The binder covers a surface of a bacterial glyoxalase made mostly of loops, bordered by helix and strand. Aromatic rings and prolines lie there alongside charged side chains and exposed backbone. The binder is a nanobody, and it meets this surface with its three binding loops, CDR1, CDR2 and CDR3.

Target sequence: MVSRMAIVALDHVQVSITPGGEDAARRFYGEVLGMPEVPKPATLAGRGGVWFACGAQQLHCGVEDQVAPSRRHPALRTDDLEALRARLTAAGFPIRTDAELPGYRRFYTEDPFGNRLECIEKIEDPEPS

Starting nanobody sequence: EVQLVESGGGLVKPGGSLRLSCAASGRIDFRWVMAWFRQAPGKEREFVSAIRNGLLILYADSVKGRFTISRDNAKNSLYLQMNSLRAEDTAVYYCAASSSLRVLDPPEGYKYWGQGTLVTVSS

Structure prediction before any mutation:
């Protein structure tokens, strides 16, 4: 059976990084967040930037000269939110909370470039209410 | 507001080392960019290095491998360790800071500047 929906899935998301920021991106997304780097296609090799796996999707760091601060953000799923909180805190990154999203635990942080990120975990156990 | 005061400049022989410090007053946190610029006599102010947090660090090509920028948030201070100094490094070095930069090497984006500290590399 073939679906005829116009959009069928999120394929990837892009965040902006400063020129020359690829190593900082690798340390943050690759090492702190644990997202393996994936190679860019040869046709895009000259553009700078760096790409990471994110489950079946990808997160792309694209080079951009000037970008105003923004509340735009991806939400990144983790299976251990508290371990991630500890890694981010140890690396000196902020942890910020917001209103509860039922069925989830979450917090916000920023990457080295000031991009807002949401880190989120599904609640899969029956917990006391 | 923010005030920046550089120190550590001086006379040093080629191949030598110096460590510059920049003490900040006022509130500087994780989001702020701090940077070093330098200006040799008769030349325009040029970018040396910038740091936003422990991971976003940039260097001018002319200083990569010889200079190390670092930041101590507890002391509200910025440092520049300069090794293998050359005559071409002779300049007044300026500390700069801003809270809203994403592009780190243009000087016009920095709102706060120190008075500068002179580094002379000479036999």
């Amino acid at each position: 059976m073939v679906s005829r929906m116009a959009i069928v899935a999120l394929d990837h998301v892009q965040v902006s990084i400063t020129p020359g920021g690829e190593d900082a991106a690798r340390r943050f997304y690759g090492e702190v967040l644990g997202m393996p780097e994936v190679p860019k296609p040869a046709t895009l090799a000259g553009r700078g930037g760096v790409w990471f796996a994110c489950g079946a999707q990808q997160l792309h760091c694209g080079v951009e000269d000037q970008v105003a601060p923004s509340r735009r953000h991806p939400a990144l799923r983790t299976d251990d939110l508290e371990a991630l909180r500890a890694r981010l805190t140890a690396a000196g990154f902020p942890i910020r909370t917001d209103a509860e999203l039922p069925g989830y635990r979450r917090f916000y942080t920023e990457d080295p470039f000031g991009n807002r990120l949401e880190c989120i975990e599904k609640i899969e156990d029956p917990e006391p209410s | 507001e923010v005030q920046l005061v550089e120190s550590g400049g001086g006379l040093v022989k080629p191949g030598g080392s110096l460590r510059l410090s920049c003490a900040a007053s006022g509130r500087i946190d994780f989001r702020w960019v701090m940077a070093w610029f330098r200006q040799a006599p008769g030349k325009e102010r040029e970018f040396v290095s910038a740091i936003r947090n422990g991971l976003l660090i940039l260097y001018a090509d002319s200083v990569k491998g010889r200079f190390t920028i670092s930041r101590d948030n507890a002391k509200n201070s910025l440092y520049l360790q300069m090794n293998s100094l050359r005559a071409e490094d002779t300049a007044v070095y300026y500390c700069a800071a801003s809270s809203s930069l994403r592009v780190l090497d243009p000087p016009e984006g920095y709102k706060y500047w120190g008075q500068g500290t002179l580094v002379t590399v000479s036999s």

All structures and outcomes here are computed predictions, so real binding may differ. Residues are numbered sequentially along each chain, without an antibody numbering scheme. Every mutation is in the binder, and each variant is built on and compared with the best design so far.

## Variant 1

What happens when Leu101 is changed to Val in CDR3?

Result: The mutation is predicted to improve binding greatly. Leu101 has no steady contact with the target, whereas Val101 rests against the target's Val67 and Phe113 and forms a backbone-to-backbone hydrogen bond with Val67. Valine favors an extended backbone, which may help the loop line up with the target. Val101 is carried forward.

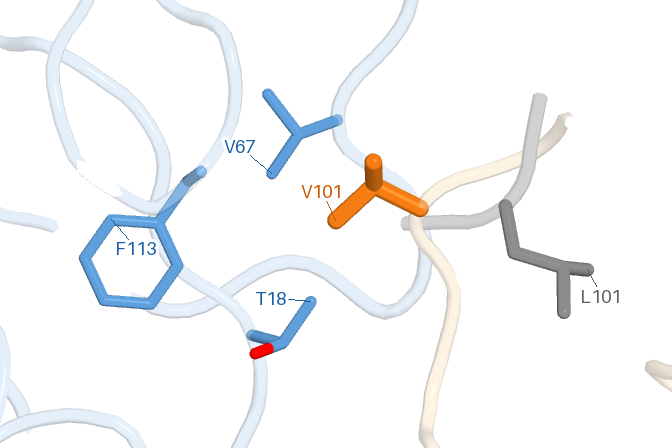
Leu101 to Val, with the old side chain in gray, the new one in orange, and the target's Thr18, Val67 and Phe113 in blue. The close-ups each come from a single predicted structure, whose polar contacts are dashed; the text goes by what most predictions agree on, which may be fewer bonds.

## Variant 2

What do Asn53 to Thr in CDR2, with Val101 to Ala and Val103 to Ala in CDR3, do together?

Result: This variant is predicted to bind far worse. It cannot be placed reliably on the target, so only the old contacts are known. Asn53 lies against the target's Phe93 and Pro112 and hydrogen bonds to the Pro112 backbone. Val101 and Val103 pair with the target's backbone at Val67 and Asp65, respectively. Any of the mutations could contribute to the loss.

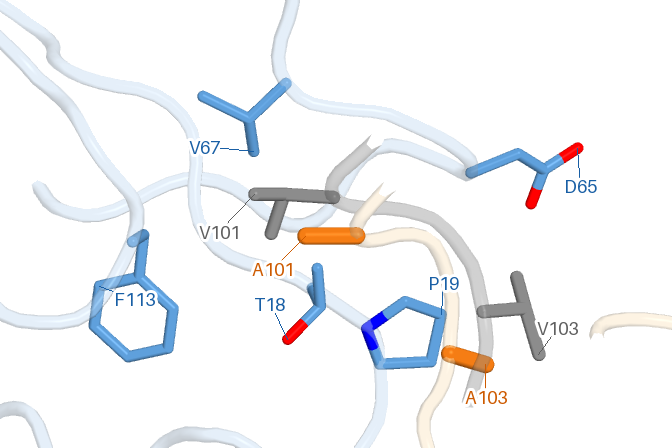
Val101 to Ala and Val103 to Ala, near the target's Pro19, Asp65, Val67 and Phe113.

## Variant 3

How does the design respond to Arg52 to Ile and Leu56 to Trp in CDR2, plus Val101 to Tyr?

Result: By the model, it is far less likely to bind, and its position on the target is uncertain. Isoleucine cannot keep the salt bridge from Arg52 to the target's Glu110. The large rings may also crowd the target's Phe113, which both Leu56 and Val101 touch, but these effects cannot be separated.

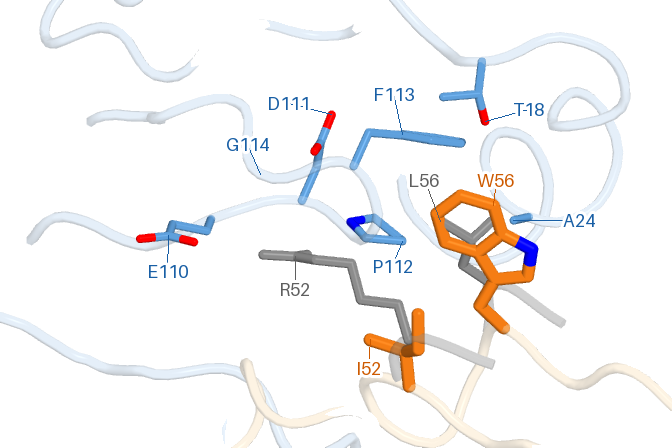
Leu56 to Trp and Arg52 to Ile, with the target's Ala24, Glu110, Pro112 and Phe113.

## Variant 4

What follows from Arg52 to Tyr together with Asn53 to Ser?

Result: The pair is predicted to impair binding severely, and no dependable complex emerges. Both original residues hydrogen bond to the backbone of the target's Pro112. Tyrosine and serine can also donate hydrogen bonds, but their different reach may leave that backbone without a partner.

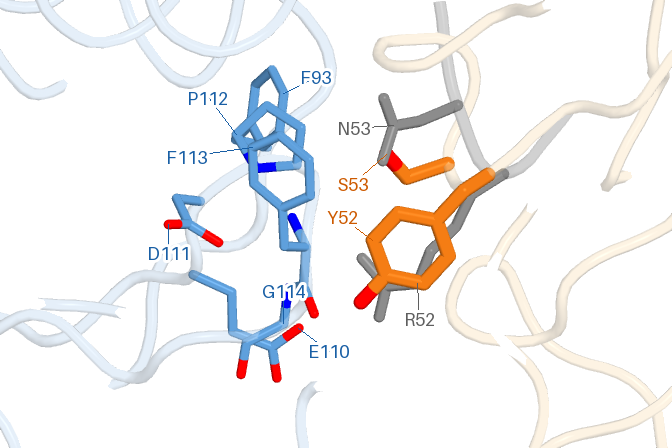
Arg52 to Tyr and Asn53 to Ser, overlaid on the earlier pose beside the target's Phe93, Glu110 and Pro112.

## Variant 5

What is the effect of reversing a charge in CDR3, with Lys111 to Asp?

Result: The variant is predicted to bind much worse. Neither side chain has a steady target contact, yet the binder shifts. Val101 loses its hydrogen bond and packing with the target's Val67. The binder's Arg52 moves its hydrogen bond from the target's Pro112 backbone to that of Phe113, and the binder's Phe30 gains contact with the target's Phe93. The effect appears indirect, perhaps through the shape of CDR3.

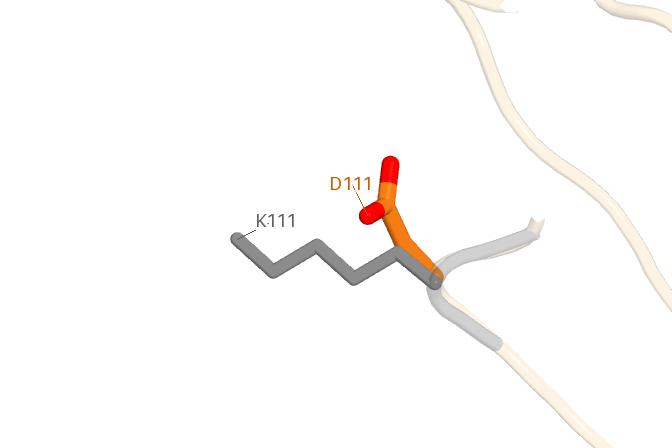
Lys111 to Asp, with the old binder overlaid on the new pose and no target residue close enough to draw.

## Variant 6

How does Asn53 to Thr fare alongside Val101 to Phe?

Result: Binding becomes far less likely, by the model. With no reliable placement, there are no new contacts to inspect. The mutations alter two attachment points at once, one at the target's Pro112 and one at its Val67, so neither can be blamed alone.

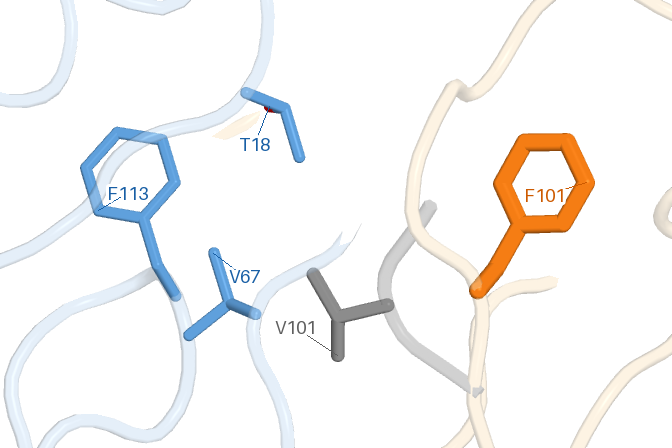
Val101 to Phe, overlaid on the earlier pose near the target's Thr18, Val67 and Phe113.

## Variant 7

What comes of one mutation in each loop: Phe30 to Ser, Gly54 to Ala and Asp105 to Ser?

Result: Together they are predicted to improve binding. Beforehand, Phe30 leans on the target's Pro94, Gly54 grazes its Arg27, and Asp105 has no steady partner on it. None of the replacements makes a lasting target contact, so the contacts do not explain the gain. All three are carried forward.

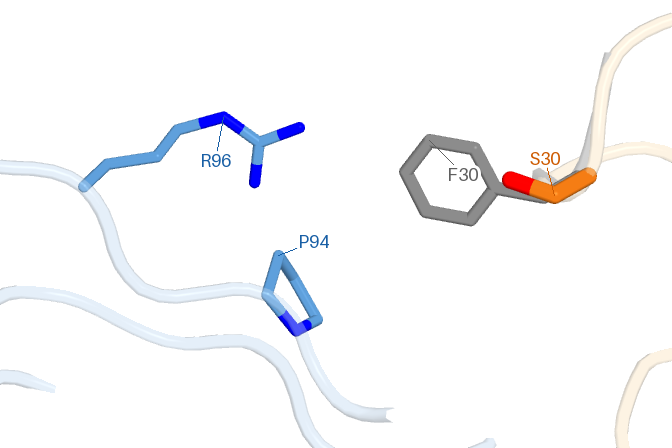
Phe30 to Ser, beside the target's Pro94 and Arg96.

## Variant 8

What does Asn53 to Thr do on its own?

Result: It is predicted to impair binding sharply, and the binder has no clear position on the target. Threonine is polar, but it branches close to the backbone and lacks the amide that probably suits Asn53 to bonding with the target's Pro112. This mutation could be enough to account for the losses in variants 2 and 6.

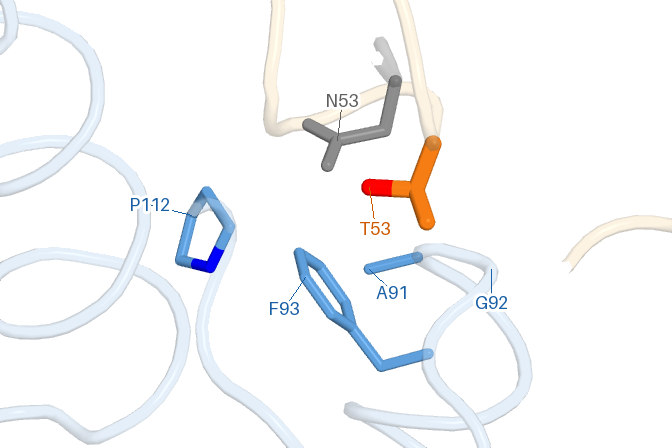
Asn53 to Thr, with the target's Ala91, Gly92, Phe93 and Pro112.

## Variant 9

What happens with Ser100 to Ala and Val103 to Ala, both in CDR3?

Result: This variant is predicted to bind better. Position 100 only brushes the target's Gln66, before and after. Ala103 gives up valine's packing against the target's Asp65, but keeps the backbone hydrogen bond to it and the contact with the target's Pro19. Elsewhere, Arg52 loses its salt bridge to the target's Glu110. These contacts offer no clear reason for the gain, and both mutations are carried forward.

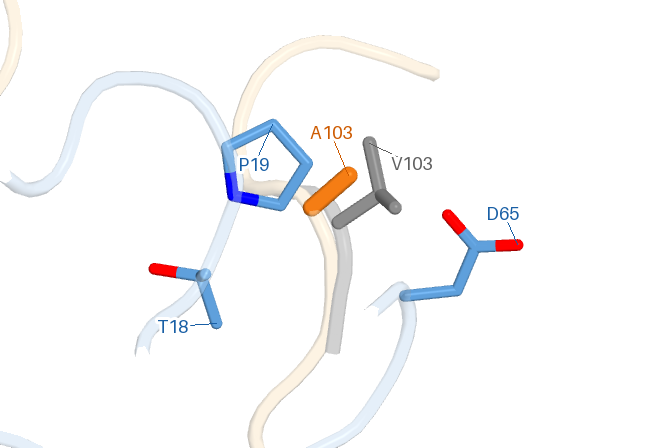
Val103 to Ala, near the target's Thr18, Pro19 and Asp65.

## Variant 10

How do Leu55 to Phe in CDR2 and Val101 to Met affect the design?

Result: Predicted binding is about the same. Leu55 sits against the target's Arg27, Phe28, Phe93 and Pro112, and phenylalanine extends this patch to Val32 and Ala91. Met101 keeps valine's contacts and adds the target's Thr18, while the binder's Ala54 backbone gains a hydrogen bond to Arg27. Losses may offset these gains: Asn53 leaves the target's Phe93, and the binder's Arg102 loses a hydrogen bond to the target's Gln66. Neither mutation is kept.

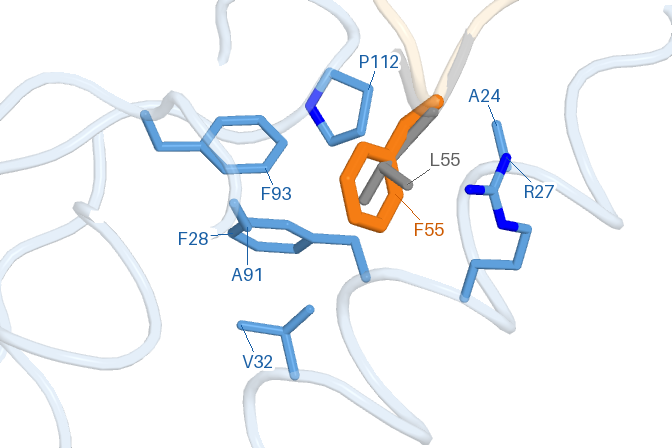
Leu55 to Phe, among the target's Arg27, Phe28, Val32, Ala91, Phe93 and Pro112.

## Variant 11

What if Leu55 to Phe comes with Val101 to Phe and Arg102 to Gly?

Result: The model makes this variant much less likely to bind. Phe55 covers the same wider patch, Phe101 keeps valine's contacts, and Asn53 again leaves the target's Phe93. Arg102 packs against the target's Gln66 and hydrogen bonds to it, whereas glycine only skims the surface. That loss and a more flexible CDR3 are plausible causes, though the glycine is not tested alone.

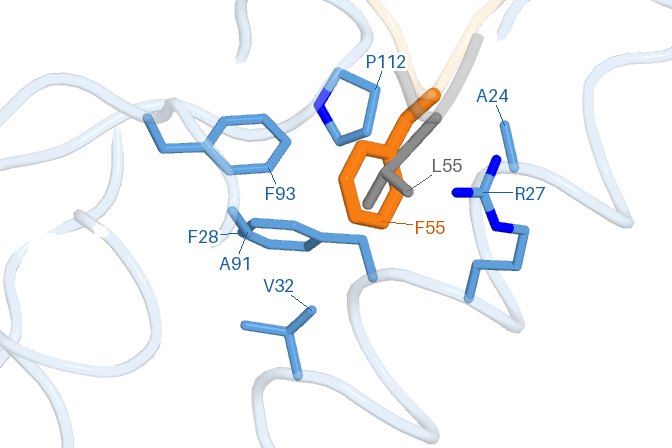
Leu55 to Phe, with the target's Arg27, Phe28, Val32 and Phe93.

## Variant 12

How does Asn53 to Ser fare by itself?

Result: The design is predicted to bind far worse. Ser53 makes only glancing contact with the target's Phe93 and Pro112, and the hydrogen bond to the Pro112 backbone is gone. Serine seems too short to stand in for asparagine. Arg52 regains its salt bridge with the target's Glu110, which does not make up the difference.

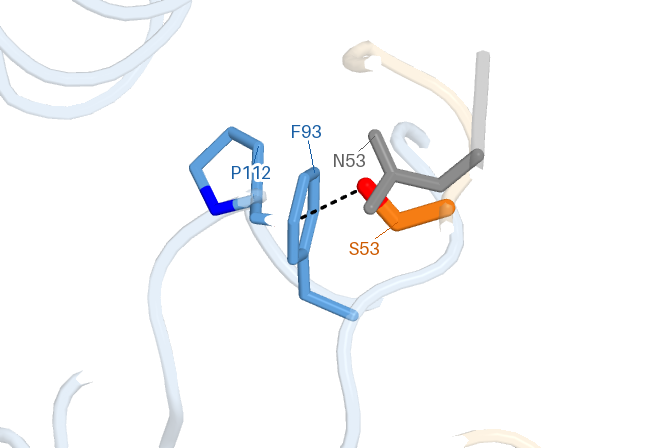
Asn53 to Ser, beside the target's Phe93 and Pro112.

## Variant 13

What is the effect of Arg31 to Phe in CDR1, with Asn53 to Pro and Arg102 to Ile?

Result: These mutations are predicted to impair binding heavily, leaving no trustworthy structure of the complex. Each puts a nonpolar side chain where there is a polar link: Arg31's salt bridge to the target's Glu110, and the hydrogen bonds from Asn53 and Arg102 to the target's Pro112 and Gln66. Their individual shares are unknown.

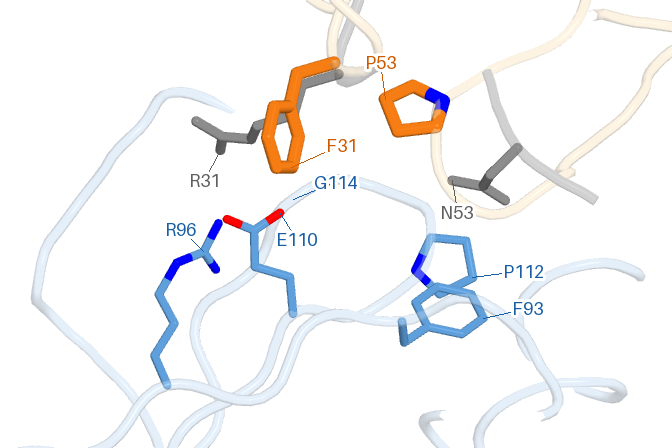
Arg31 to Phe and Asn53 to Pro, overlaid on the earlier pose near the target's Phe93, Arg96, Glu110 and Pro112.

## Variant 14

What do Asn53 to Thr, Val101 to Ile and Lys111 to Asp do in combination?

Result: The variant is far less likely to bind, by the model. Thr53 lacks the hydrogen bond to the target's Pro112, and Leu55 also loses contact with that proline. Ile101 holds on to the target's Val67 but not its Phe113, and the binder's Asp111 has no steady contact. Arg52's salt bridge returns, but the threonine and aspartate have each caused a large predicted loss alone and probably contribute here.

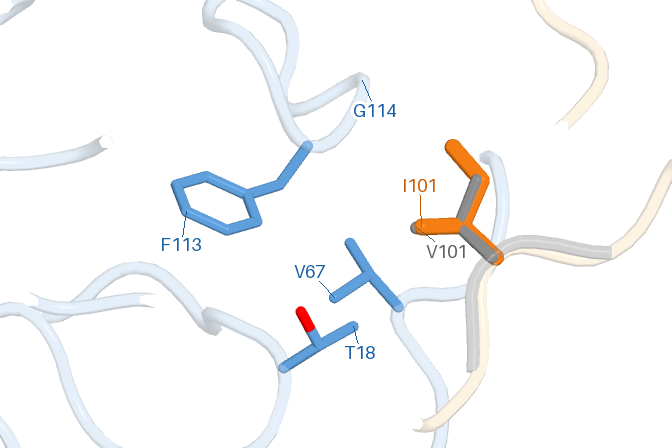
Val101 to Ile, with the target's Thr18, Val67, Phe113 and Gly114.

## Variant 15

What happens with the nonpolar substitution Asn53 to Val?

Result: This design is predicted to bind much worse. Val53 still touches the target's Pro112, but loses the hydrogen bond to its backbone and the contact with the target's Phe93. A side chain of roughly similar size is apparently not enough without the amide.

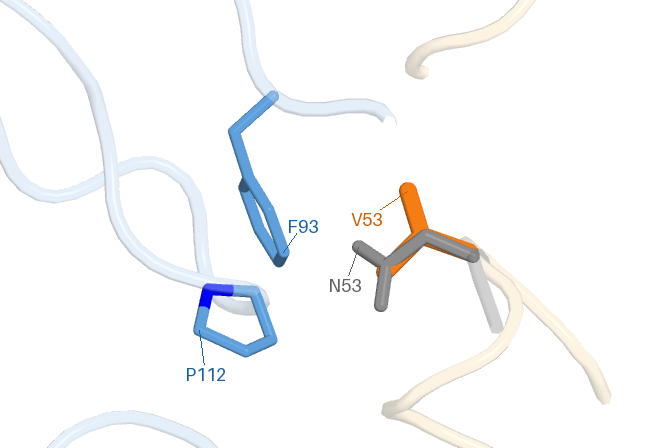
Asn53 to Val, next to the target's Phe93 and Pro112.

## Variant 16

How does the design respond to Asn53 to Met, with Leu104 to Asn in CDR3?

Result: The pair is predicted to impair binding greatly. Met53 lies against the target's Phe93 and Glu110, with no bond to Pro112. Asn104 settles on the target's Thr18 and Pro19, where leucine only grazes Thr18. The binder's Arg52 and Arg102 gain contacts, but Val101 loses its hold on the target's Val67 and Phe113. The disturbance in either loop could explain the outcome.

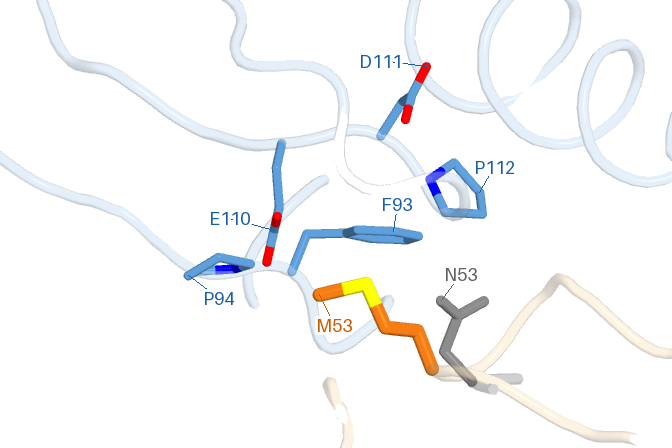
Asn53 to Met, with the target's Phe93, Pro94, Glu110 and Pro112.

## Variant 17

What comes of Asn53 to Pro, Leu55 to Phe and Val101 to Leu?

Result: By the model, binding is far less likely, and the binder cannot be placed with confidence. Proline cannot donate a hydrogen bond to the target's Pro112, and Leu101 reverses the mutation of variant 1. Both are likely contributors, though neither is isolated here.

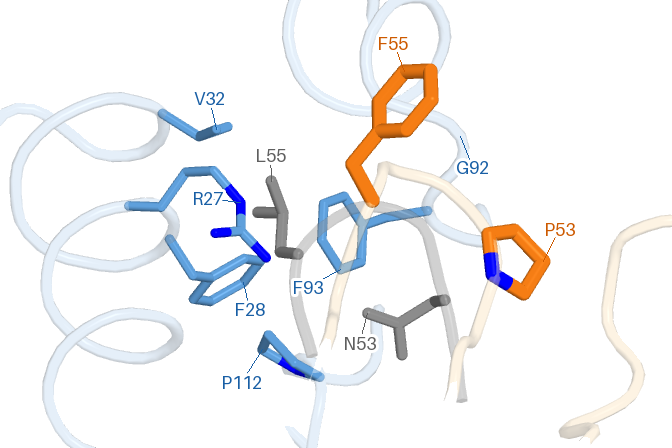
Leu55 to Phe and Asn53 to Pro, among the target's Arg27, Phe28, Phe93 and Pro112.

## The design and its target

The best design overall is variant 9, which is predicted to bind far better than the start and has a confidently modelled interface. It carries Phe30 to Ser, Gly54 to Ala, Ser100 to Ala, Leu101 to Val, Val103 to Ala and Asp105 to Ser.

Final nanobody sequence: EVQLVESGGGLVKPGGSLRLSCAASGRIDSRWVMAWFRQAPGKEREFVSAIRNALLILYADSVKGRFTISRDNAKNSLYLQMNSLRAEDTAVYYCAASSAVRALSPPEGYKYWGQGTLVTVSS

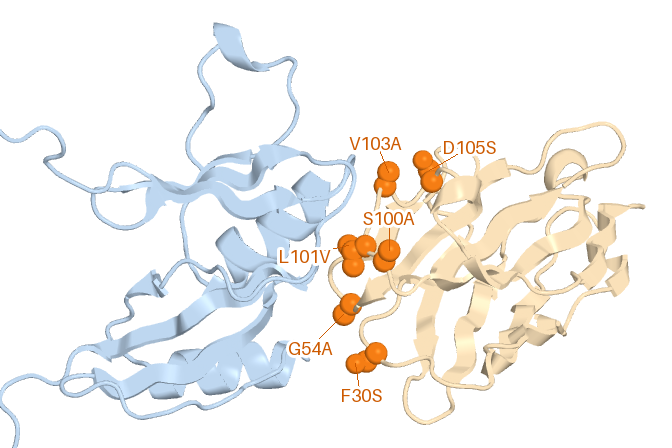
The whole final complex, with the target in pale blue, the binder in pale orange and the side chains that differ from the start as orange spheres.

In CDR2, the predictions favor asparagine at position 53, where it both packs against the target's Phe93 and Pro112 and bonds to the Pro112 backbone. Nonpolar side chains sit nearby: Leu55 on the patch around the target's Phe28 and Phe93, and Leu56 on its Ala24, Pro112 and Phe113. Arginines at binder positions 31, 52 and 102 supply polar links to the target's Glu110, Pro112 backbone and Gln66, respectively, although none is tested alone.

In CDR3, the predictions favor backbone pairing with the target's Val67 and Asp65, through binder positions 101 and 103. Valine suits position 101 far better than leucine, methionine appears tolerated there alongside Phe55, and alanine is enough at 103.

They argue against replacing the binder's Asn53, changing its Lys111 to Asp, or combining mutations that strip away its interface arginines. Covering more surface is no guarantee of better predicted binding: the favored designs keep their hydrogen bonds to the target's backbone, with modest nonpolar side chains packed around them.